# Stepwise edits to a nanobody against a Liriomyza odorant binding protein

Target, an odorant binding protein from Liriomyza: MKFITFLLCAGAALAFVQCQDMPEKMKAIKEACQVESRASEDDIKAIAQGMPATSREGKCYHACFMKKLEVLSESGKLDAVKTKAFVSTLSQGNDLTTFMDIIDNCAPIEVEANHCEAASQYADCFTTMAKDKGVKLPRL

Starting nanobody, numbered sequentially along the chain: QVQLQESGGGLVQAGGSLRLSCAASGSIPSRYFITWYRQAPGKQREWVATMSSDGSTYYASSVEGRFTLSRDNAKNTVYLQMNSLKPEDTAVYYCNLITERGTYWGQGTQVTVSS

Structure prediction before any mutation:
Amino acid sequence: MKFITFLLCAGAALAFVQCQDMPEKMKAIKEACQVESRASEDDIKAIAQGMPATSREGKCYHACFMKKLEVLSESGKLDAVKTKAFVSTLSQGNDLTTFMDIIDNCAPIEVEANHCEAASQYADCFTTMAKDKGVKLPRL
Amino acid sequence: QVQLQESGGGLVQAGGSLRLSCAASGSIPSRYFITWYRQAPGKQREWVATMSSDGSTYYASSVEGRFTLSRDNAKNTVYLQMNSLKPEDTAVYYCNLITERGTYWGQGTQVTVSS
């Protein structure tokens, strides 16, 4: 049952949100990306707490996660439209406008061609601006 | 510059139907999402449904099967057909346009579902 639901909901982040069991789907993505990147449990925990990734494996874990949500495009650039659309389904109240502003400010930054480094650079931008604006990023 | 105007709200009996409209004016980029939110008294704004510029649609679980998105590209208008309405659907409904250049909000339309 859960595997069939996962297959039906796999893909774009908005299709993922339409399915009822978001924590199960996030777990499946996290497990797949841990295997793909070989990131340590410590790397994953630090990233989940909003800490910057310090190892190549941790950065690549983050890139994998962002690509599976279509937040990071295949070219290694942030997809601002899809990212805002996904956040719009997770966020409520006044923070939604702030998250949209953060995404719009972070999307045009210069990032490295290496997608693992690019993902880390976008994550750092999001985290820094969220802290400056006094909001917490949505948890997945 | 884009402006959004919601319409079609009103008072309806439980089990009834309403169709909301979100009309966009101005220059609309080719890549976008139209999103409906609602806010009930004393509650935070919650996501209802989203349509992509490619025609894909997505619904919150609380409305899936009862609400349907459609659009008329000639009028730059997205519709939210709301069927089998319940008192808990009572809220101000907001239309939101998400683009690469920014996001735009309508002013909202009241939907009241009486028991």

All structures and outcomes described here were computed, and none was measured.

## Step 1: N96L

With N96L, in CDR3, predicted binding improved, and the variant became the running best. Binder N96 had only grazed target M100, and the leucine instead grazed the target's own L96, while binder I98 stopped packing against target M100. A nonpolar residue may have suited this hydrophobic patch better than an amide, although the contacts alone did not explain the gain.

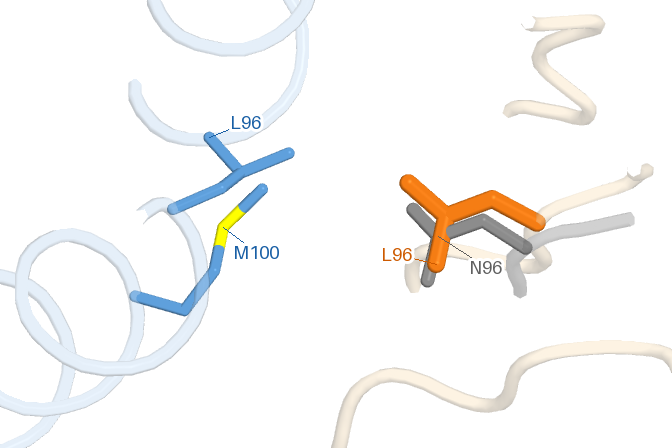
Binder edit N96L with target L96 and M100, showing the old side chain in gray, the new one in orange and target residues in blue. The close-ups each come from a single predicted structure, whose polar contacts are dashed; some don't hold up in repeat predictions, and the text doesn't count them.

## Step 2: T35H

T35H, in CDR1, amounted to a large downgrade in predicted binding. The threonine had lightly touched target S88, whereas the histidine packed against target A85 and S88. However, binder T99 lost its backbone hydrogen bond to target K84, suggesting that the ring fitted only at the expense of CDR3.

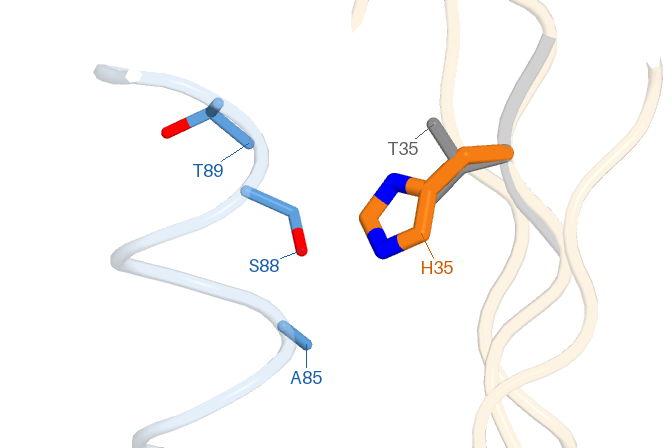
T35H with target A85, S88 and T89, the old binder overlaid on the new pose.

## Step 3: Y32H

In silico, the Y32H variant's affinity was about level with that of the running best, and the edit was not kept. Tyrosine and histidine at this CDR1 position both merely brushed target V81, so the choice between these rings probably mattered little.

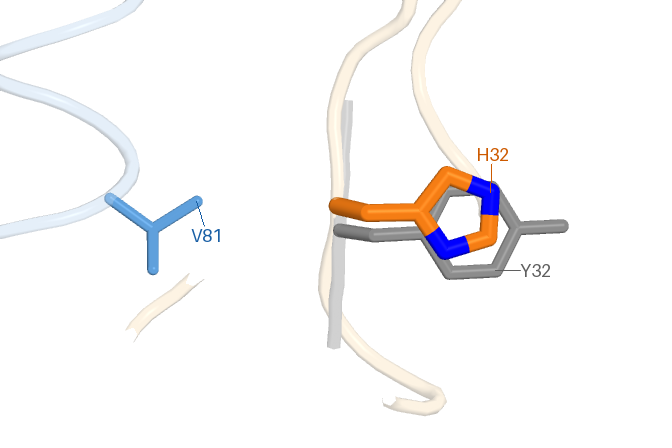
Y32H with target V81.

## Step 4: T35N

Versus the running best, T35N was predicted to bind worse. Asparagine turned the faint contact with target S88 into a hydrogen bond, but binder F33 no longer packed against target K82. Both larger replacements for T35 had thus gained contact locally and lost it elsewhere, pointing to limited room at this position.

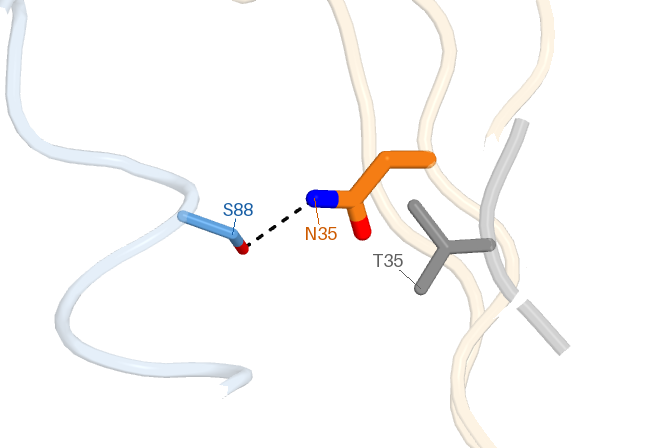
T35N with target S88.

## Step 5: R31E/L96N

With R31E/L96N, modelled binding suffered greatly. In CDR1, R31 had formed a salt bridge with target D79, despite lying near the positive target K82. Glutamate packed against target V81 but placed a negative charge beside D79. L96N undid the first edit, restoring the faint contact with target M100. Both the charge reversal and the reversion plausibly contributed.

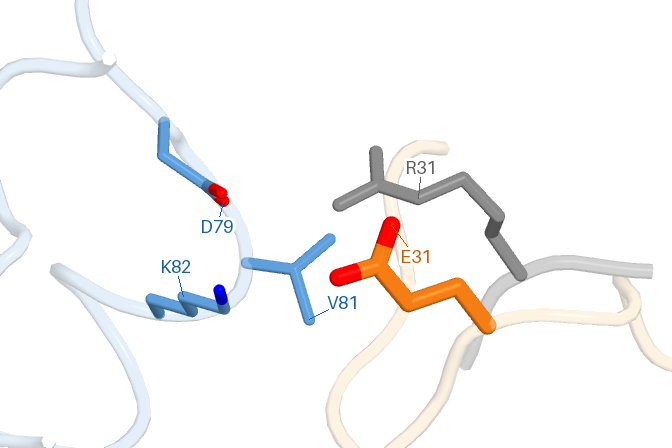
R31E with target D79, V81 and K82.

## Step 6: L96Q/I98R

The CDR3 pair L96Q/I98R was a severe downgrade in predicted binding. Binder L96 had grazed target L96, and binder I98 had rested against target V81, K84 and A85. The variant could not be placed reliably, so its contacts were unknown. Polar and charged groups may have been poorly tolerated on this largely nonpolar surface, with arginine also facing the charge of K84.

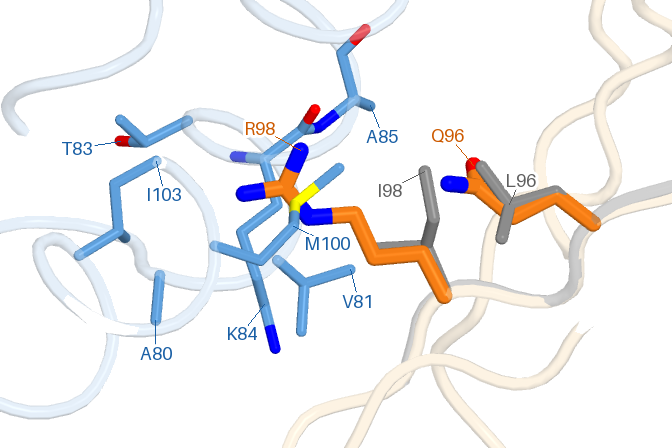
L96Q/I98R overlaid on the earlier design's pose, with target residues including V81, K84, A85 and M100.

## Step 7: I98A

In silico, the I98A variant's affinity declined relative to the running best. Alanine kept the packing against target K84 but lost V81 and A85. Binder F33 exchanged target K82 for K84, the backbone of binder G102 bonded to K84, and binder T103 gained a hydrogen bond to target D104. These additions apparently could not replace the isoleucine's nonpolar coverage of the helix.

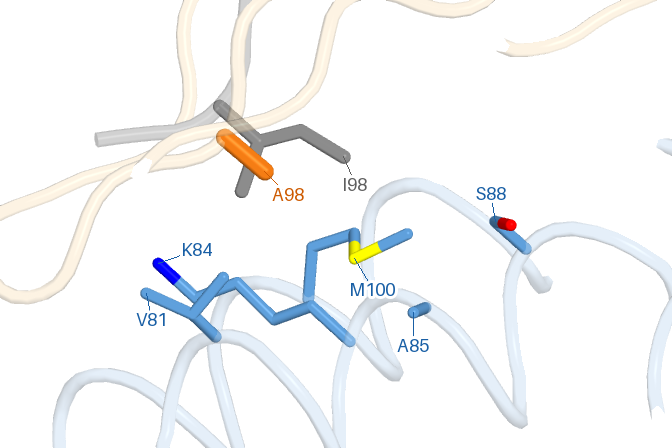
I98A with target V81, K84, A85, S88 and M100.

## Step 8: R31K/E100R

Versus the running best, R31K/E100R was predicted to bind far worse. Although lysine preserved the positive charge, it lost the salt bridge to target D79 and held no stable contact. At CDR3 position 100, arginine only skimmed target V81, as glutamate had. The bridge may have needed arginine's reach and broad guanidinium group, but the charge reversal at position 100 could also have been costly.

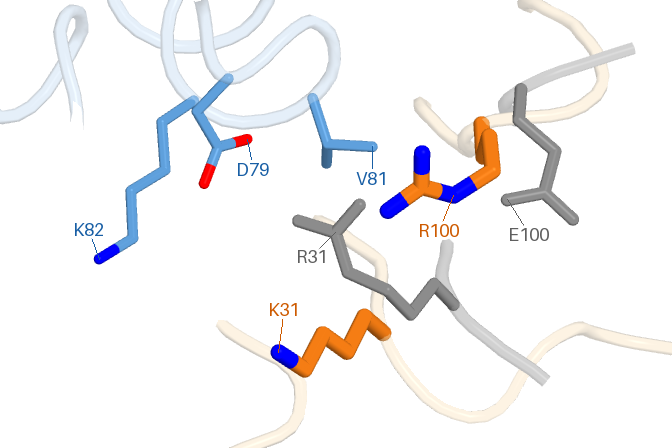
R31K/E100R with target D79, V81 and K82.

## Step 9: T50H/T99I

With T50H/T99I, computed binding deteriorated sharply. In CDR2, H50 packed against target T89, which the threonine had scarcely reached. In CDR3, I99 retained the backbone hydrogen bond to target K84. These contacts did not explain the decline, and neither edit was tested alone.

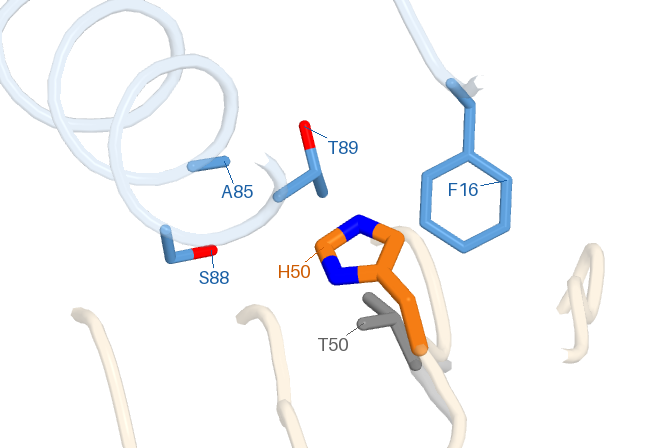
T50H with target F16, A85, S88 and T89, the old binder overlaid on the new pose.

## Step 10: I98F/T99I

I98F/T99I represented a downgrade in predicted binding. Phenylalanine kept target K84 and A85, gave up V81 and reached S88 and M100, while I99 preserved the backbone bond to K84. Binder R101 gained packing against target P108, and binder G102 a backbone hydrogen bond to K84. The flat ring may have fitted less well than isoleucine despite the broader contact, though T99I could equally have been responsible.

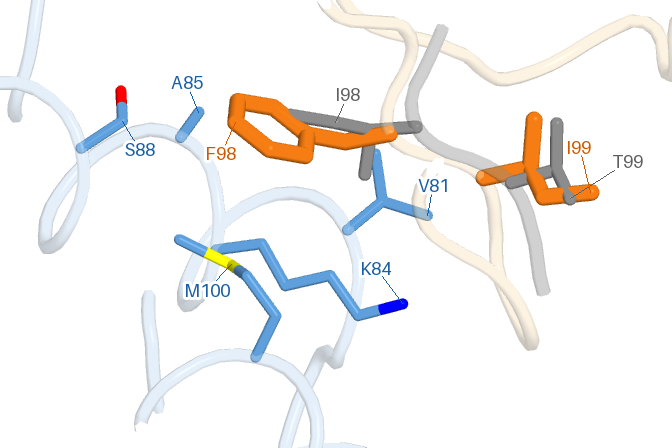
I98F/T99I with target V81, K84, A85, S88 and M100.

## Step 11: S53D

In silico, the S53D variant's affinity fell below that of the running best. Neither serine nor aspartate at this CDR2 position made lasting contact with the target, so direct interactions offered no explanation. The binder's pose shifted, suggesting an indirect effect.

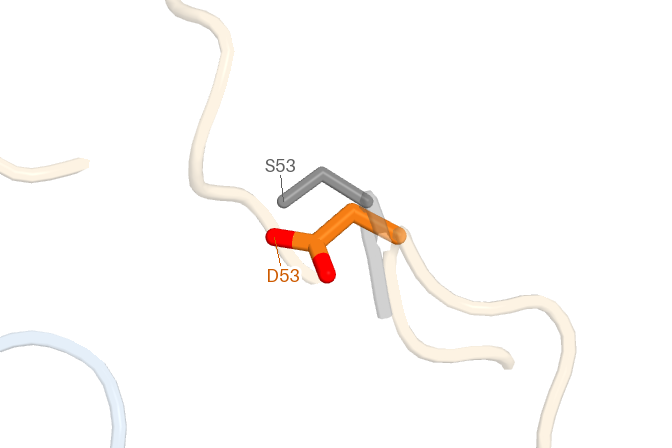
S53D, with no target residue near enough to be drawn.

## Step 12: I98Y/G102Q

Versus the running best, the CDR3 pair I98Y/G102Q was predicted to bind much worse. Like phenylalanine, tyrosine left target V81 and packed against K84, A85, S88 and M100, and it also formed a hydrogen bond to S88. Q102 made a backbone hydrogen bond to target K84, which glycine had only brushed. The result was consistent with a poor fit for aromatic rings at position 98, but did not separate the edits.

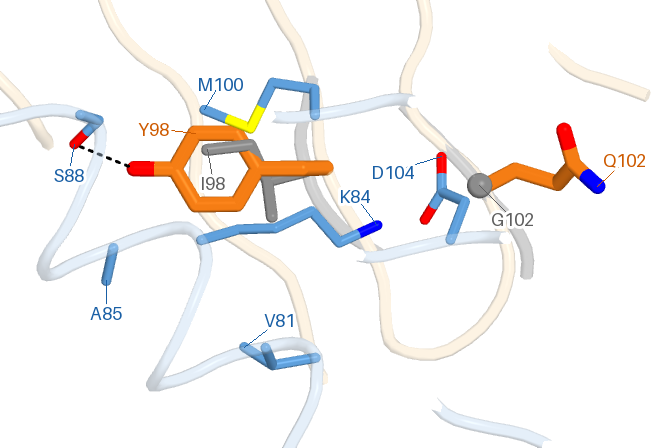
I98Y/G102Q with target V81, K84, A85, S88, M100 and D104, the old binder overlaid on the new pose.

## Step 13: G102A

With G102A, predicted binding was essentially unaffected, and glycine was retained. Alanine kept the glancing contact with target K84 and added an equally faint one with target D104. There appeared to be room for a methyl group, but little for it to pack against.

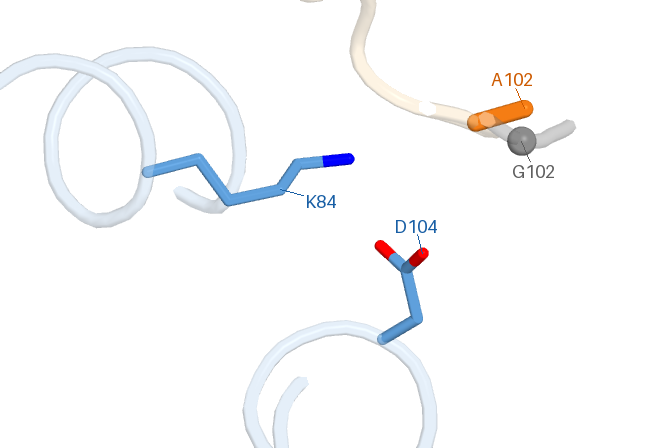
G102A with target K84 and D104.

## Step 14: I98P

I98P was a major downgrade in modelled binding. Like alanine, proline kept target K84 but lost V81 and A85. Binder F33 again moved from target K82 to K84, and hydrogen bonds appeared from binder Q39 to target N94 and from the binder G102 backbone to K84. Beyond the lost packing, proline's constrained ring and missing amide hydrogen may have distorted the base of CDR3.

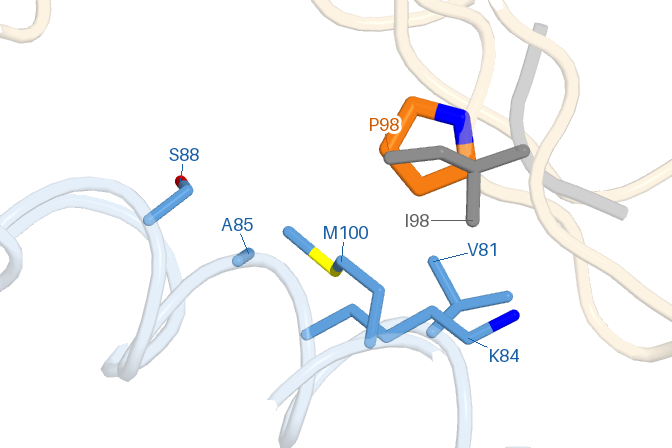
I98P with target V81, K84, A85, S88 and M100.

## Step 15: L96R

In silico, the L96R variant's affinity dropped far below that of the running best. The binder's leucine had lightly touched target L96, whereas the variant yielded no trustworthy binding geometry. A long, charged side chain was probably hard to accommodate beside the hydrophobic target L96 and M100, consistent with leucine also outperforming asparagine.

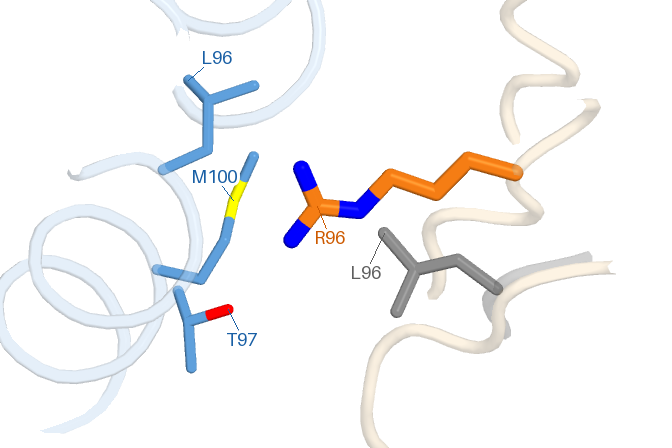
Binder edit L96R with target L96, T97 and M100.

## Step 16: T103Y

Versus the running best, T103Y in CDR3 was predicted to bind better, and it was carried forward. Threonine had only skimmed target K84 and M100. Tyrosine packed against target T97, M100 and D101 and formed a hydrogen bond to D101. Binder I98 regained target M100, and the binder G102 backbone bonded to target K84, although binder E100 came near the similarly charged target D79. A ring with a polar tip appeared well matched to this partly nonpolar, partly acidic helix face.

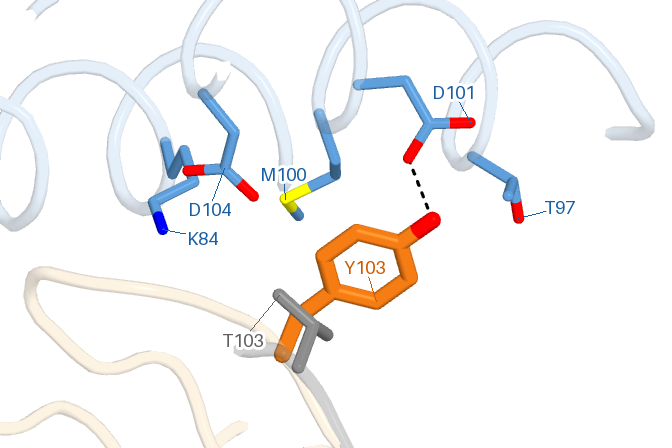
T103Y with target K84, T97, M100, D101 and D104.

## Step 17: Y103R

With Y103R, predicted binding suffered heavily. Tyrosine had engaged target T97, M100 and D101, but the arginine variant could not be positioned with confidence. Although target D101 and D104 offered possible charge partners, a flexible cation apparently could not substitute for the ring's packing.

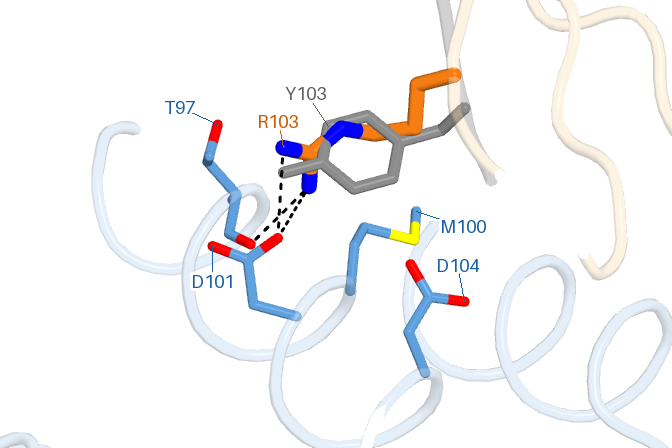
Y103R with target T97, M100, D101 and D104.

## Step 18: Y58L/T99V

Y58L/T99V was an upgrade in predicted binding, and both edits were kept. In CDR2, Y58 had packed against target L14, whereas leucine lay against target V17 and Q18. In CDR3, V99 kept the backbone hydrogen bond to target K84, and the backbones of binder E100 and G102 gained bonds to target K84 and D104, respectively. Leucine may have fitted its patch better, or valine may have settled CDR3, but their effects were not separated.

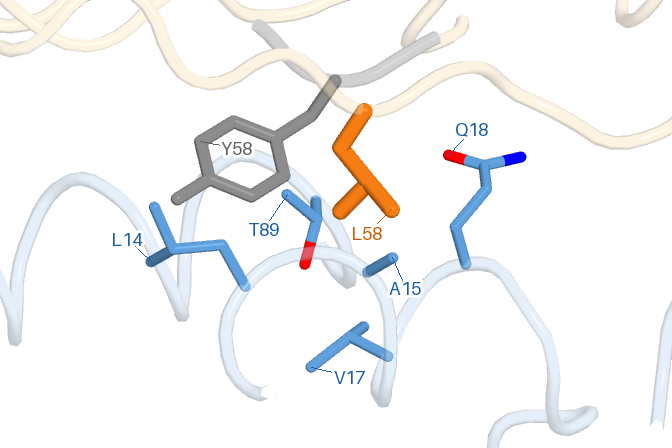
Y58L with target L14, A15, V17, Q18 and T89.

## The resulting design

The best design overall carried Y58L/N96L/T99V/T103Y. It was predicted to bind far better than the starting nanobody, and its interface was modelled with confidence.

Final sequence: QVQLQESGGGLVQAGGSLRLSCAASGSIPSRYFITWYRQAPGKQREWVATMSSDGSTLYASSVEGRFTLSRDNAKNTVYLQMNSLKPEDTAVYYCLLIVERGYYWGQGTQVTVSS

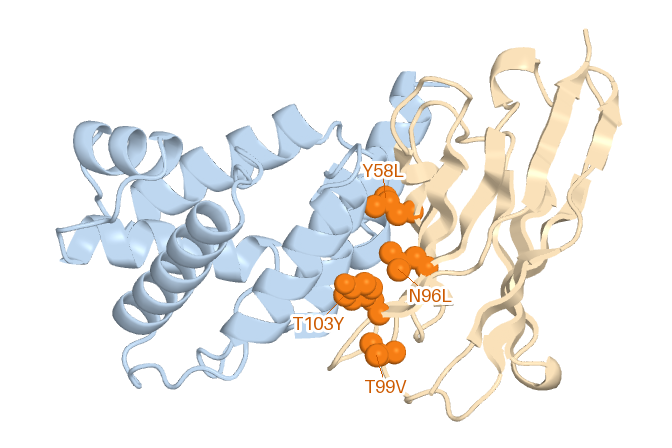
The whole final complex, with the target in pale blue, the binder in pale orange and side chains that differ from the start as orange spheres.

## What the predictions favored

The predictions favored a CDR3 fitted closely against the target helices bearing K84 and M100. The preferred binder side chains were a nonpolar leucine at 96, a branched isoleucine at 98 against target K84, A85 and M100, and a tyrosine at 103 that both packed and hydrogen-bonded to target D101. The backbone of binder residues 99, 100 and 102 held target K84. Arginine at binder position 31 supplied the salt bridge to target D79, and binder L58 and V99 were favored as a pair. Binder F33, Y37, W47, Y59 and W105 provided further packing but were never varied.

The predictions disfavored arginine at binder position 96 or 103, alanine or proline at 98, histidine or asparagine at 35, and aspartate at 53. Replacing R31, or introducing histidine at 50, an aromatic ring at 98 or arginine at 98 or 100, also fared poorly, though only in paired edits. Added contacts alone were an unreliable guide, since several variants gained packing or hydrogen bonds and still lost predicted affinity.